# Tuning a minibinder against limonene-1,2-epoxide hydrolase

The target, limonene-1,2-epoxide hydrolase: MAISAALDREALSVVEKLRDATNAHDLEAIVAQFSPAYINQTPAHPSRGFTGPHQVRENWRRILNAVPDLRAHIIRCATSGATVWSEWEMVGTRLDGQPHRMVGIVVFTVDTGLITEATFYLEPVQDRAGTVSAAVGSLLGDLAPSSEPAPSEGKPS

The starting binder, 63 residues long: GIEDFSPSARRLVEEAVRRLRAGEDSYDVLDDLQEALAAHPDEERNAIGDYLLEEFGVLPPYY

A model of the two together, with the target as the first chain:
Amino acid sequence: MAISAALDREALSVVEKLRDATNAHDLEAIVAQFSPAYINQTPAHPSRGFTGPHQVRENWRRILNAVPDLRAHIIRCATSGATVWSEWEMVGTRLDGQPHRMVGIVVFTVDTGLITEATFYLEPVQDRAGTVSAAVGSLLGDLAPSSEPAPSEGKPS
Amino acid sequence: GIEDFSPSARRLVEEAVRRLRAGEDSYDVLDDLQEALAAHPDEERNAIGDYLLEEFGVLPPYY
Repeated sequence: MAISAALDREALSVVEKLRDATNAHDLEAIVAQFSPAYINQTPAHPSRGFTGPHQVRENWRRILNAVPDLRAHIIRCATSGATVWSEWEMVGTRLDGQPHRMVGIVVFTVDTGLITEATFYLEPVQDRAGTVSAAVGSLLGDLAPSSEPAPSEGKPS
Repeated sequence: GIEDFSPSARRLVEEAVRRLRAGEDSYDVLDDLQEALAAHPDEERNAIGDYLLEEFGVLPPYY
């Protein structure tokens, strides 16, 4: 087996363990996949980045409590040595009954069986039907005097 | 509780709570709050996260 193929398999195995630990809702198994020197990057939201497995634990503890039915799916992935490029979907139900659905890419770097860096490009899927209807309704209300729906008696009285 | 937060963090959390009570989507509200708290210590950001989860059942969806 080529050295590159072995590194690819080992890196992928760690990312799959993260998925499995997430789906088991096993916080300590989740945290166990991360290096003491872990760096978390969120380039679309740079202020959310952090270092270290302590903050991984704090973030995931709250997420698992906030979305008690959370399921994680790796849609597809590609490996290049120690790097795993993975497409994810995270689904569940928020405590208020609204859907939780995140989609996007996470790029992992694995060294010595631990995730040393991850770059998250996950974003919430928006409910366009609800959002568009609310926005349109608000706009039309603010733009008085919008016309009434059709059948007017022609005049108020 | 909220009395334990720094004055600047308390103001930001109070604004976020007003938006939540007004019916705004929690992910939008908390997205803005997270950006506004960028300069605050991790300990305070974690305490705020716990507060919002405990009191309002909401959390930004960041891993």

The site combined a helical surface of the target (Ser47, Arg48 and Gln55 to Ala66) with strand residues such as Arg94, His100, Met102 and Pro124. It offered both arginines and nonpolar patches, which the binder met with its second and third helices and its C-terminal loop.

Nothing was measured in the laboratory: every structure and every effect on binding was predicted. Each candidate was built from, and compared with, the best design so far, called the baseline.

## 1. Asn46Gly

Asn46Gly was evaluated for its effect on binding, and the prediction was strongly unfavorable. In the binder's third helix, Asn46 had hydrogen-bonded to the target's Gln55 and Arg62 and rested against Glu58. The glycine candidate could not be placed reliably on the target. Losing the amide probably removed an anchor, and glycine may also have weakened the helix.

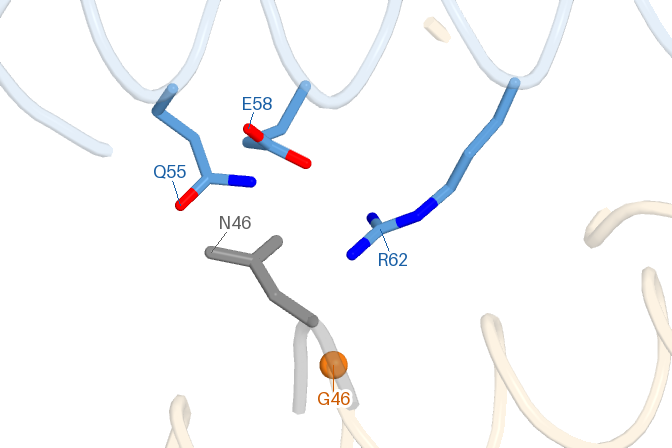
Asn46Gly near target Gln55, Glu58 and Arg62, with the old side chain gray, the new one orange and the target's residues blue. Only one of the repeated predictions is pictured each time, with dashes for its possible hydrogen bonds; the text goes by what most predictions agree on, which may be fewer bonds.

## 2. Tyr62Phe + Tyr63Arg

With Tyr62Phe + Tyr63Arg in place, the binder was predicted to outperform the baseline, and both substitutions were carried forward. In the terminal loop, Phe62 gave up tyrosine's hydrogen bond to target Arg48 and lay against His45, Arg48 and Leu122. Arg63 only grazed the target, whereas Tyr63 had nestled among Trp60, Ile63, Met90, Phe120 and Leu122 and bonded to His100.

The binder's Asp31 and Glu35 gained hydrogen bonds to target Arg48 and His45, respectively. These may have offset the losses, but this candidate alone could not apportion the credit.

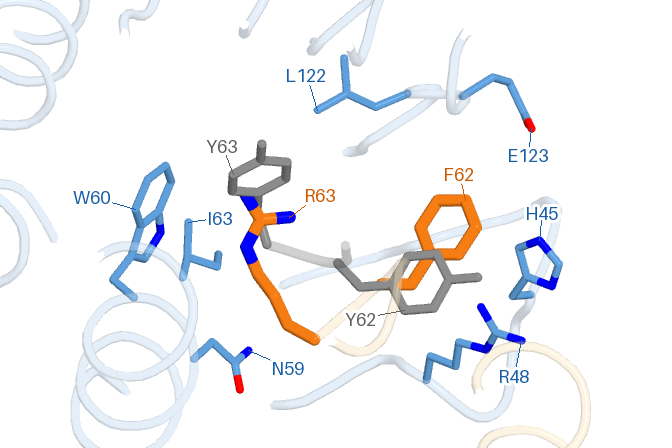
Tyr62Phe + Tyr63Arg, with the old binder laid onto the new pose, near target His45, Arg48, Trp60, Ile63 and Leu122.

## 3. Glu35Val

Binding was computed for Glu35Val, which hurt it. From the binder's second helix, Glu35 had formed a salt bridge with target Arg48 and a hydrogen bond with His45. Valine, short and uncharged, merely brushed Ser47. The binder's Asp31 and Gln34 also lost contacts with Arg48, suggesting that the glutamate helped organize this polar cluster.

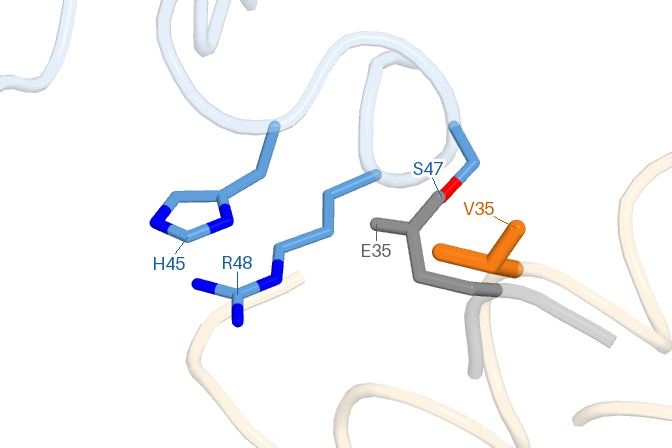
Glu35Val beside target His45, Ser47 and Arg48.

## 4. Asn46Trp

In this binder, Asn46Trp sharply reduced predicted binding. Tryptophan leaned on the target's His54 and Gln55 and still hydrogen-bonded to Gln55, but the side-chain bond to Arg62 vanished and the pose shifted. Together with the glycine result, this suggested a need for a compact polar group able to reach both Gln55 and Arg62.

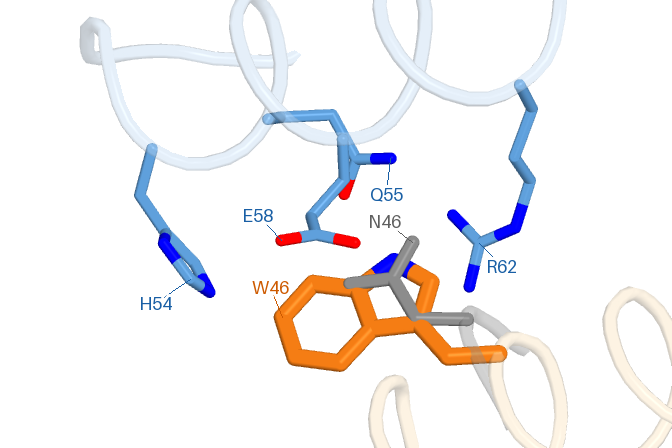
Asn46Trp among target His54, Gln55, Glu58 and Arg62.

## 5. Phe62Tyr

With Phe62Tyr, predicted binding held steady, and the baseline kept phenylalanine. In a shifted pose, the ring left the target's His45, Arg48 and Leu122 for Asn59 and Ile63, and the residue hydrogen-bonded to target Arg62. Since undoing this half of candidate 2 cost nothing evident, that earlier gain probably came from Tyr63Arg.

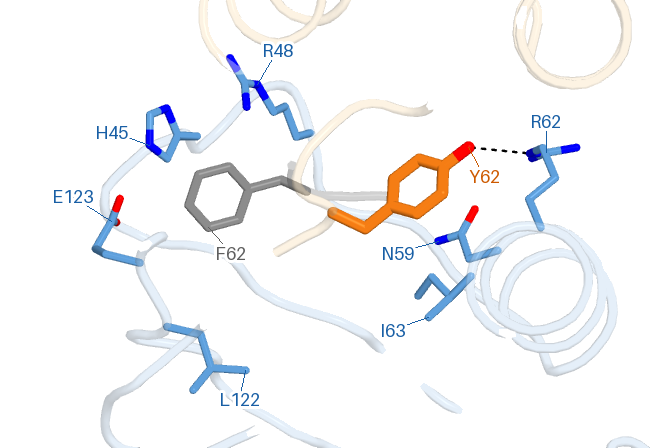
Phe62Tyr with target His45, Arg48, Asn59, Arg62, Ile63 and Leu122.

## 6. Tyr27Gln + Arg45Asn

Tyr27Gln + Arg45Asn was assessed, and the predicted effect was unfavorable. Tyr27, in the binder's second helix, had lain against target Arg94, His100 and Pro124 and hydrogen-bonded to His100. Glutamine retained only Pro124. In the third helix, Arg45 had skimmed target Ser47 and Arg48, while asparagine made no lasting contact.

The pose moved, and the salt bridge from binder Asp25 to target Arg94 broke. Losing the ring was a plausible cause, but the two substitutions were not separated.

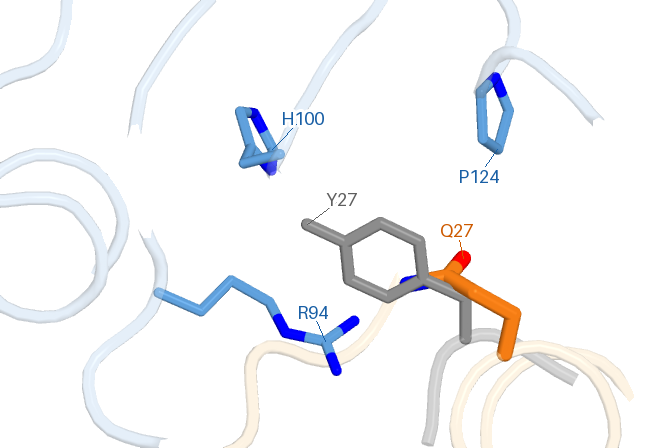
Tyr27Gln beside target Arg94, His100 and Pro124.

## 7. Phe62Gln

Carrying Phe62Gln, the binder was expected to underperform the baseline. Glutamine made only glancing contact with the target's Arg48, Asn59 and Arg62, the pose shifted, and the hydrogen bonds gained in candidate 2 disappeared. Because tyrosine had been tolerated, this loop position seemed to need the broad surface of an aromatic ring.

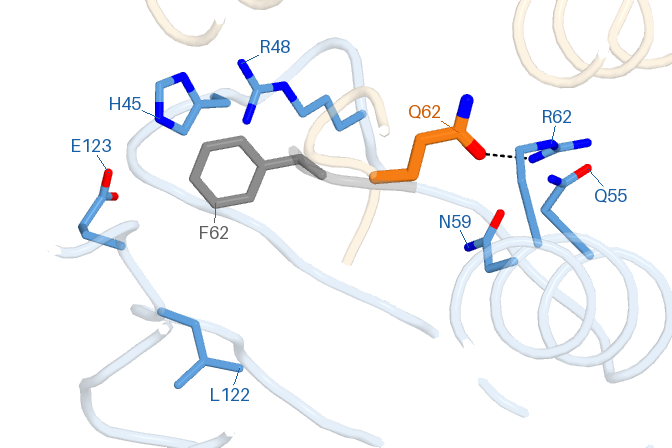
Phe62Gln near target His45, Arg48, Asn59, Arg62 and Leu122.

## 8. Tyr27Trp

Binding was modelled for Tyr27Trp, which weakened it. The larger ring covered target Met102 and Pro124 but abandoned Arg94 and His100, and binder Asp25 again lost its salt bridge. Aromatic character alone appeared insufficient here. Tyrosine's shape and its hydroxyl, a natural partner for histidine, probably both mattered.

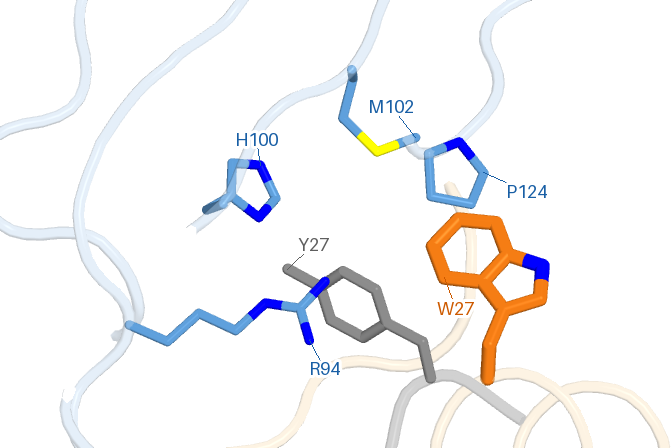
Tyr27Trp with target Arg94, His100, Met102 and Pro124.

## 9. Gly49Ala

Gly49Ala boosted predicted binding and joined the baseline. Glycine, in the binder's third helix, had scarcely reached target Arg62, whereas alanine's methyl group pressed against it. The pose adjusted, with binder Arg63 gaining a hydrogen bond to target His45 as Glu35 lost one. Alanine likely filled a small gap, and its greater helix propensity may also have helped.

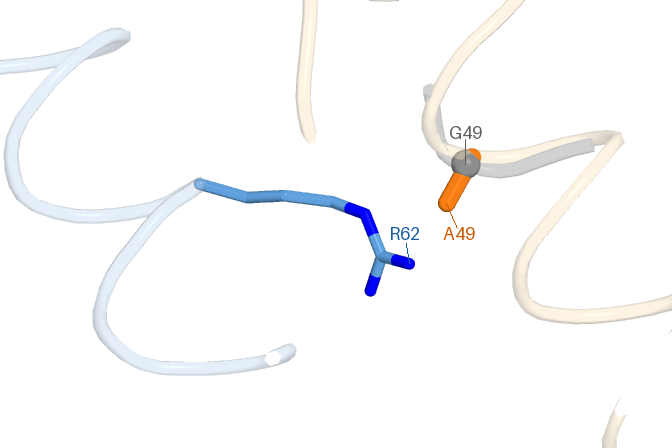
Gly49Ala next to target Arg62.

## 10. Asp31Phe

With Asp31Phe, computed binding deteriorated relative to the baseline. Asp31, in the binder's second helix, had held target Arg48 through a salt bridge and a backbone hydrogen bond. Phenylalanine settled against Arg48 and Pro124 instead, and binder Arg63 lost hold of target His45. Nonpolar contact apparently could not replace the charge pairing.

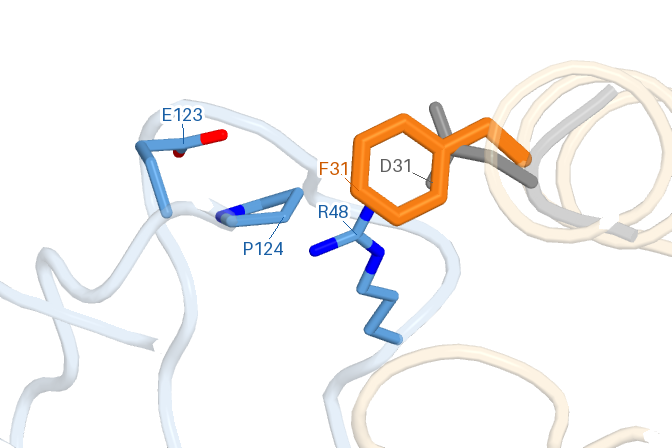
Asp31Phe near target Arg48, Glu123 and Pro124.

## 11. Asp42Gln

Asp42Gln was evaluated, and the prediction was favorable, so it was carried forward. Asp42, in the binder's third helix, had made no persistent contact with the target. The longer, neutral glutamine lay against target Gln55, already a partner of binder Asn46. The extra reach probably extended that part of the interface.

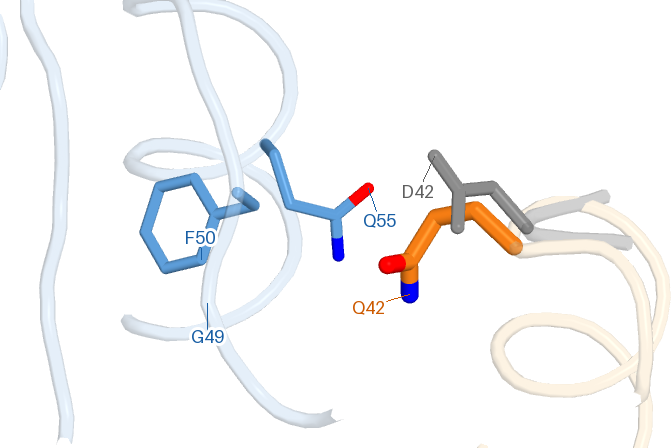
Asp42Gln near target Gly49, Phe50 and Gln55.

## 12. Asp50Trp

With Asp50Trp in place, the binder was predicted to fall far below the baseline. Asp50, in the third helix, had formed salt bridges with target Arg61 and Arg62, despite the like charge of nearby Glu58. The tryptophan candidate yielded no dependable pose, so its contacts could not be read. Lost charge pairing, added bulk or both could have been responsible.

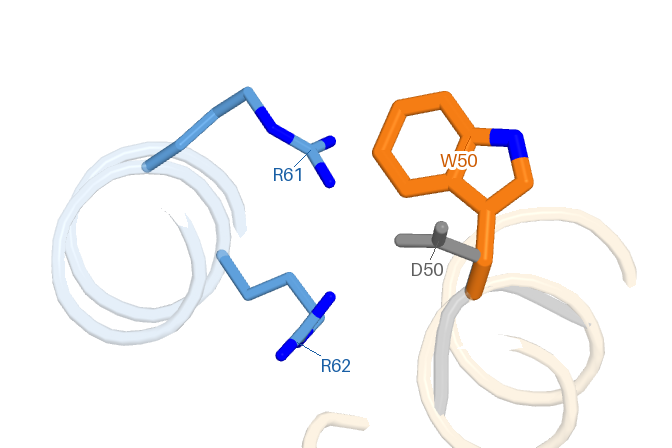
Asp50Trp, laid onto the earlier design's pose, beside target Arg61 and Arg62.

## 13. Gln34Arg

Binding was predicted for Gln34Arg, which impaired it. Gln34, in the binder's second helix, had both touched and hydrogen-bonded to target Arg48. Arginine kept the contact but lost the bond and brought two positive charges together, so repulsion was the likely penalty.

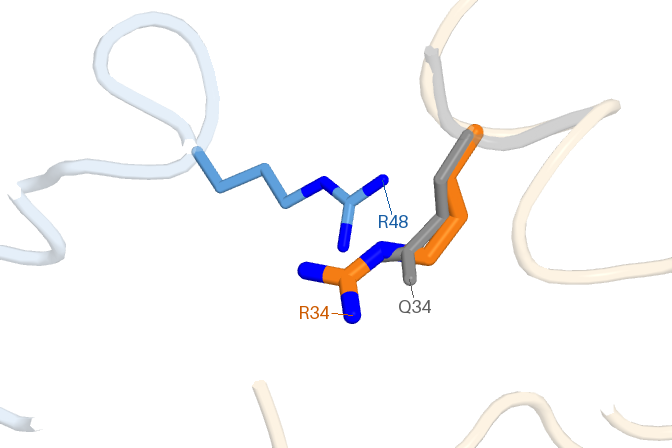
Gln34Arg beside target Arg48.

## 14. Ala38Thr

In this binder, Ala38Thr left predicted binding essentially unaltered, and alanine stayed. From the loop after the binder's second helix, threonine made fuller contact with target Ser47, which alanine had only brushed. That added contact seemed to be worth little.

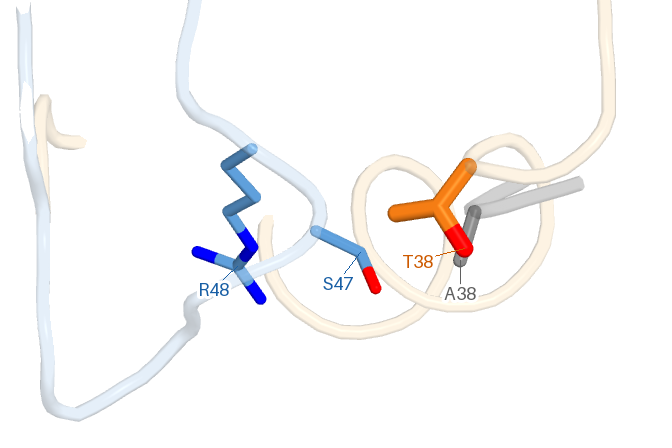
Ala38Thr near target Ser47 and Arg48.

## 15. Phe62Tyr

When Phe62Tyr was tried on the updated baseline, modelled binding again held steady, and phenylalanine remained. The ring exchanged target Phe120 for Asn59 and Ile63. Binder Asn46 gained contact with target Arg62, while binder Arg63 lost a backbone hydrogen bond to target Arg48. Either ring seemed able to find a comparable resting place.

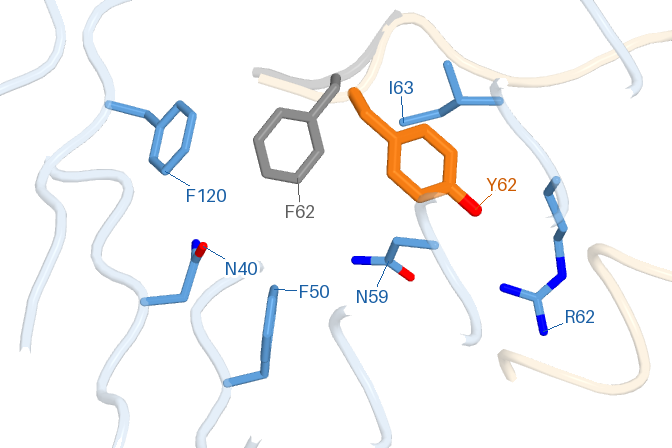
Phe62Tyr with target Asn59, Arg62, Ile63 and Phe120.

## 16. Asp25Thr

Asp25Thr was assessed for its effect on binding, and the prediction was unfavorable. Asp25, in the loop before the binder's second helix, had formed a salt bridge with target Arg94. Threonine found no stable partner, and the neighboring Ser26 also lost its hydrogen bond to Arg94. The carboxylate probably held that arginine where both binder residues could engage it.

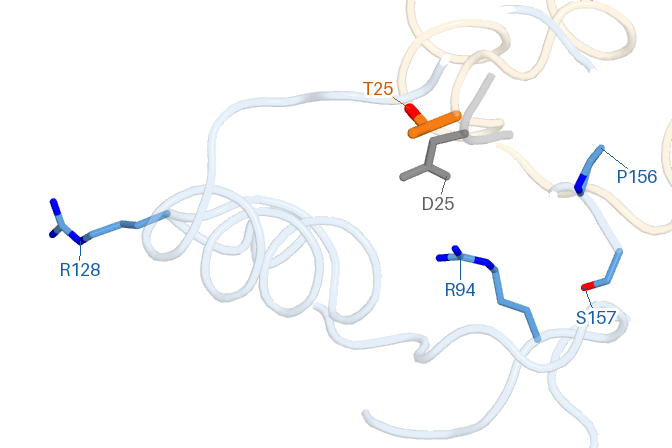
Asp25Thr near target Arg94, Arg128, Pro156 and Ser157.

## The resulting design

Candidate 11 was the best overall, combining Asp42Gln + Gly49Ala + Tyr62Phe + Tyr63Arg. It was predicted to bind far better than the starting design, and its interface was modelled with confidence.

Its sequence: GIEDFSPSARRLVEEAVRRLRAGEDSYDVLDDLQEALAAHPQEERNAIADYLLEEFGVLPPFR

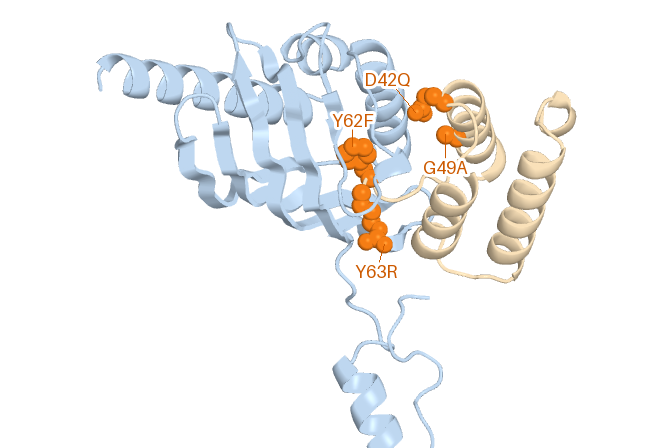
The final complex, with the target pale blue, the binder pale orange and the side chains that differ from the start as orange spheres.

## What the target wanted

The predictions favored acidic and neutral polar partners for the target's arginines. Binder Asp25 and Ser26 served Arg94, while Asp31, Gln34 and Glu35 surrounded Arg48, and Asp50 paired with Arg61 and Arg62. Binder Asn46, linking target Gln55 and Arg62, was among the most sensitive positions, along with Asp50. Nearby, the predictions preferred a small alanine at binder position 49 and a glutamine at 42.

Binder position 27 did best with tyrosine facing target His100, whereas position 62 accepted phenylalanine or tyrosine. Arginine was favored over tyrosine at 63. In the final model it reached target His45 and Pro124 and formed a salt bridge with Glu123, although it lay near the positive Arg48 and Lys155. The binder's Leu53, Leu59 and Pro61 supplied nonpolar contacts but were never varied.

The predictions argued against removing the carboxylates facing the arginines, placing a positive charge at binder position 34, or giving up the ring at 62. They also disfavored replacing well-paired polar residues with large aromatic ones, even where the ring found new surface to touch.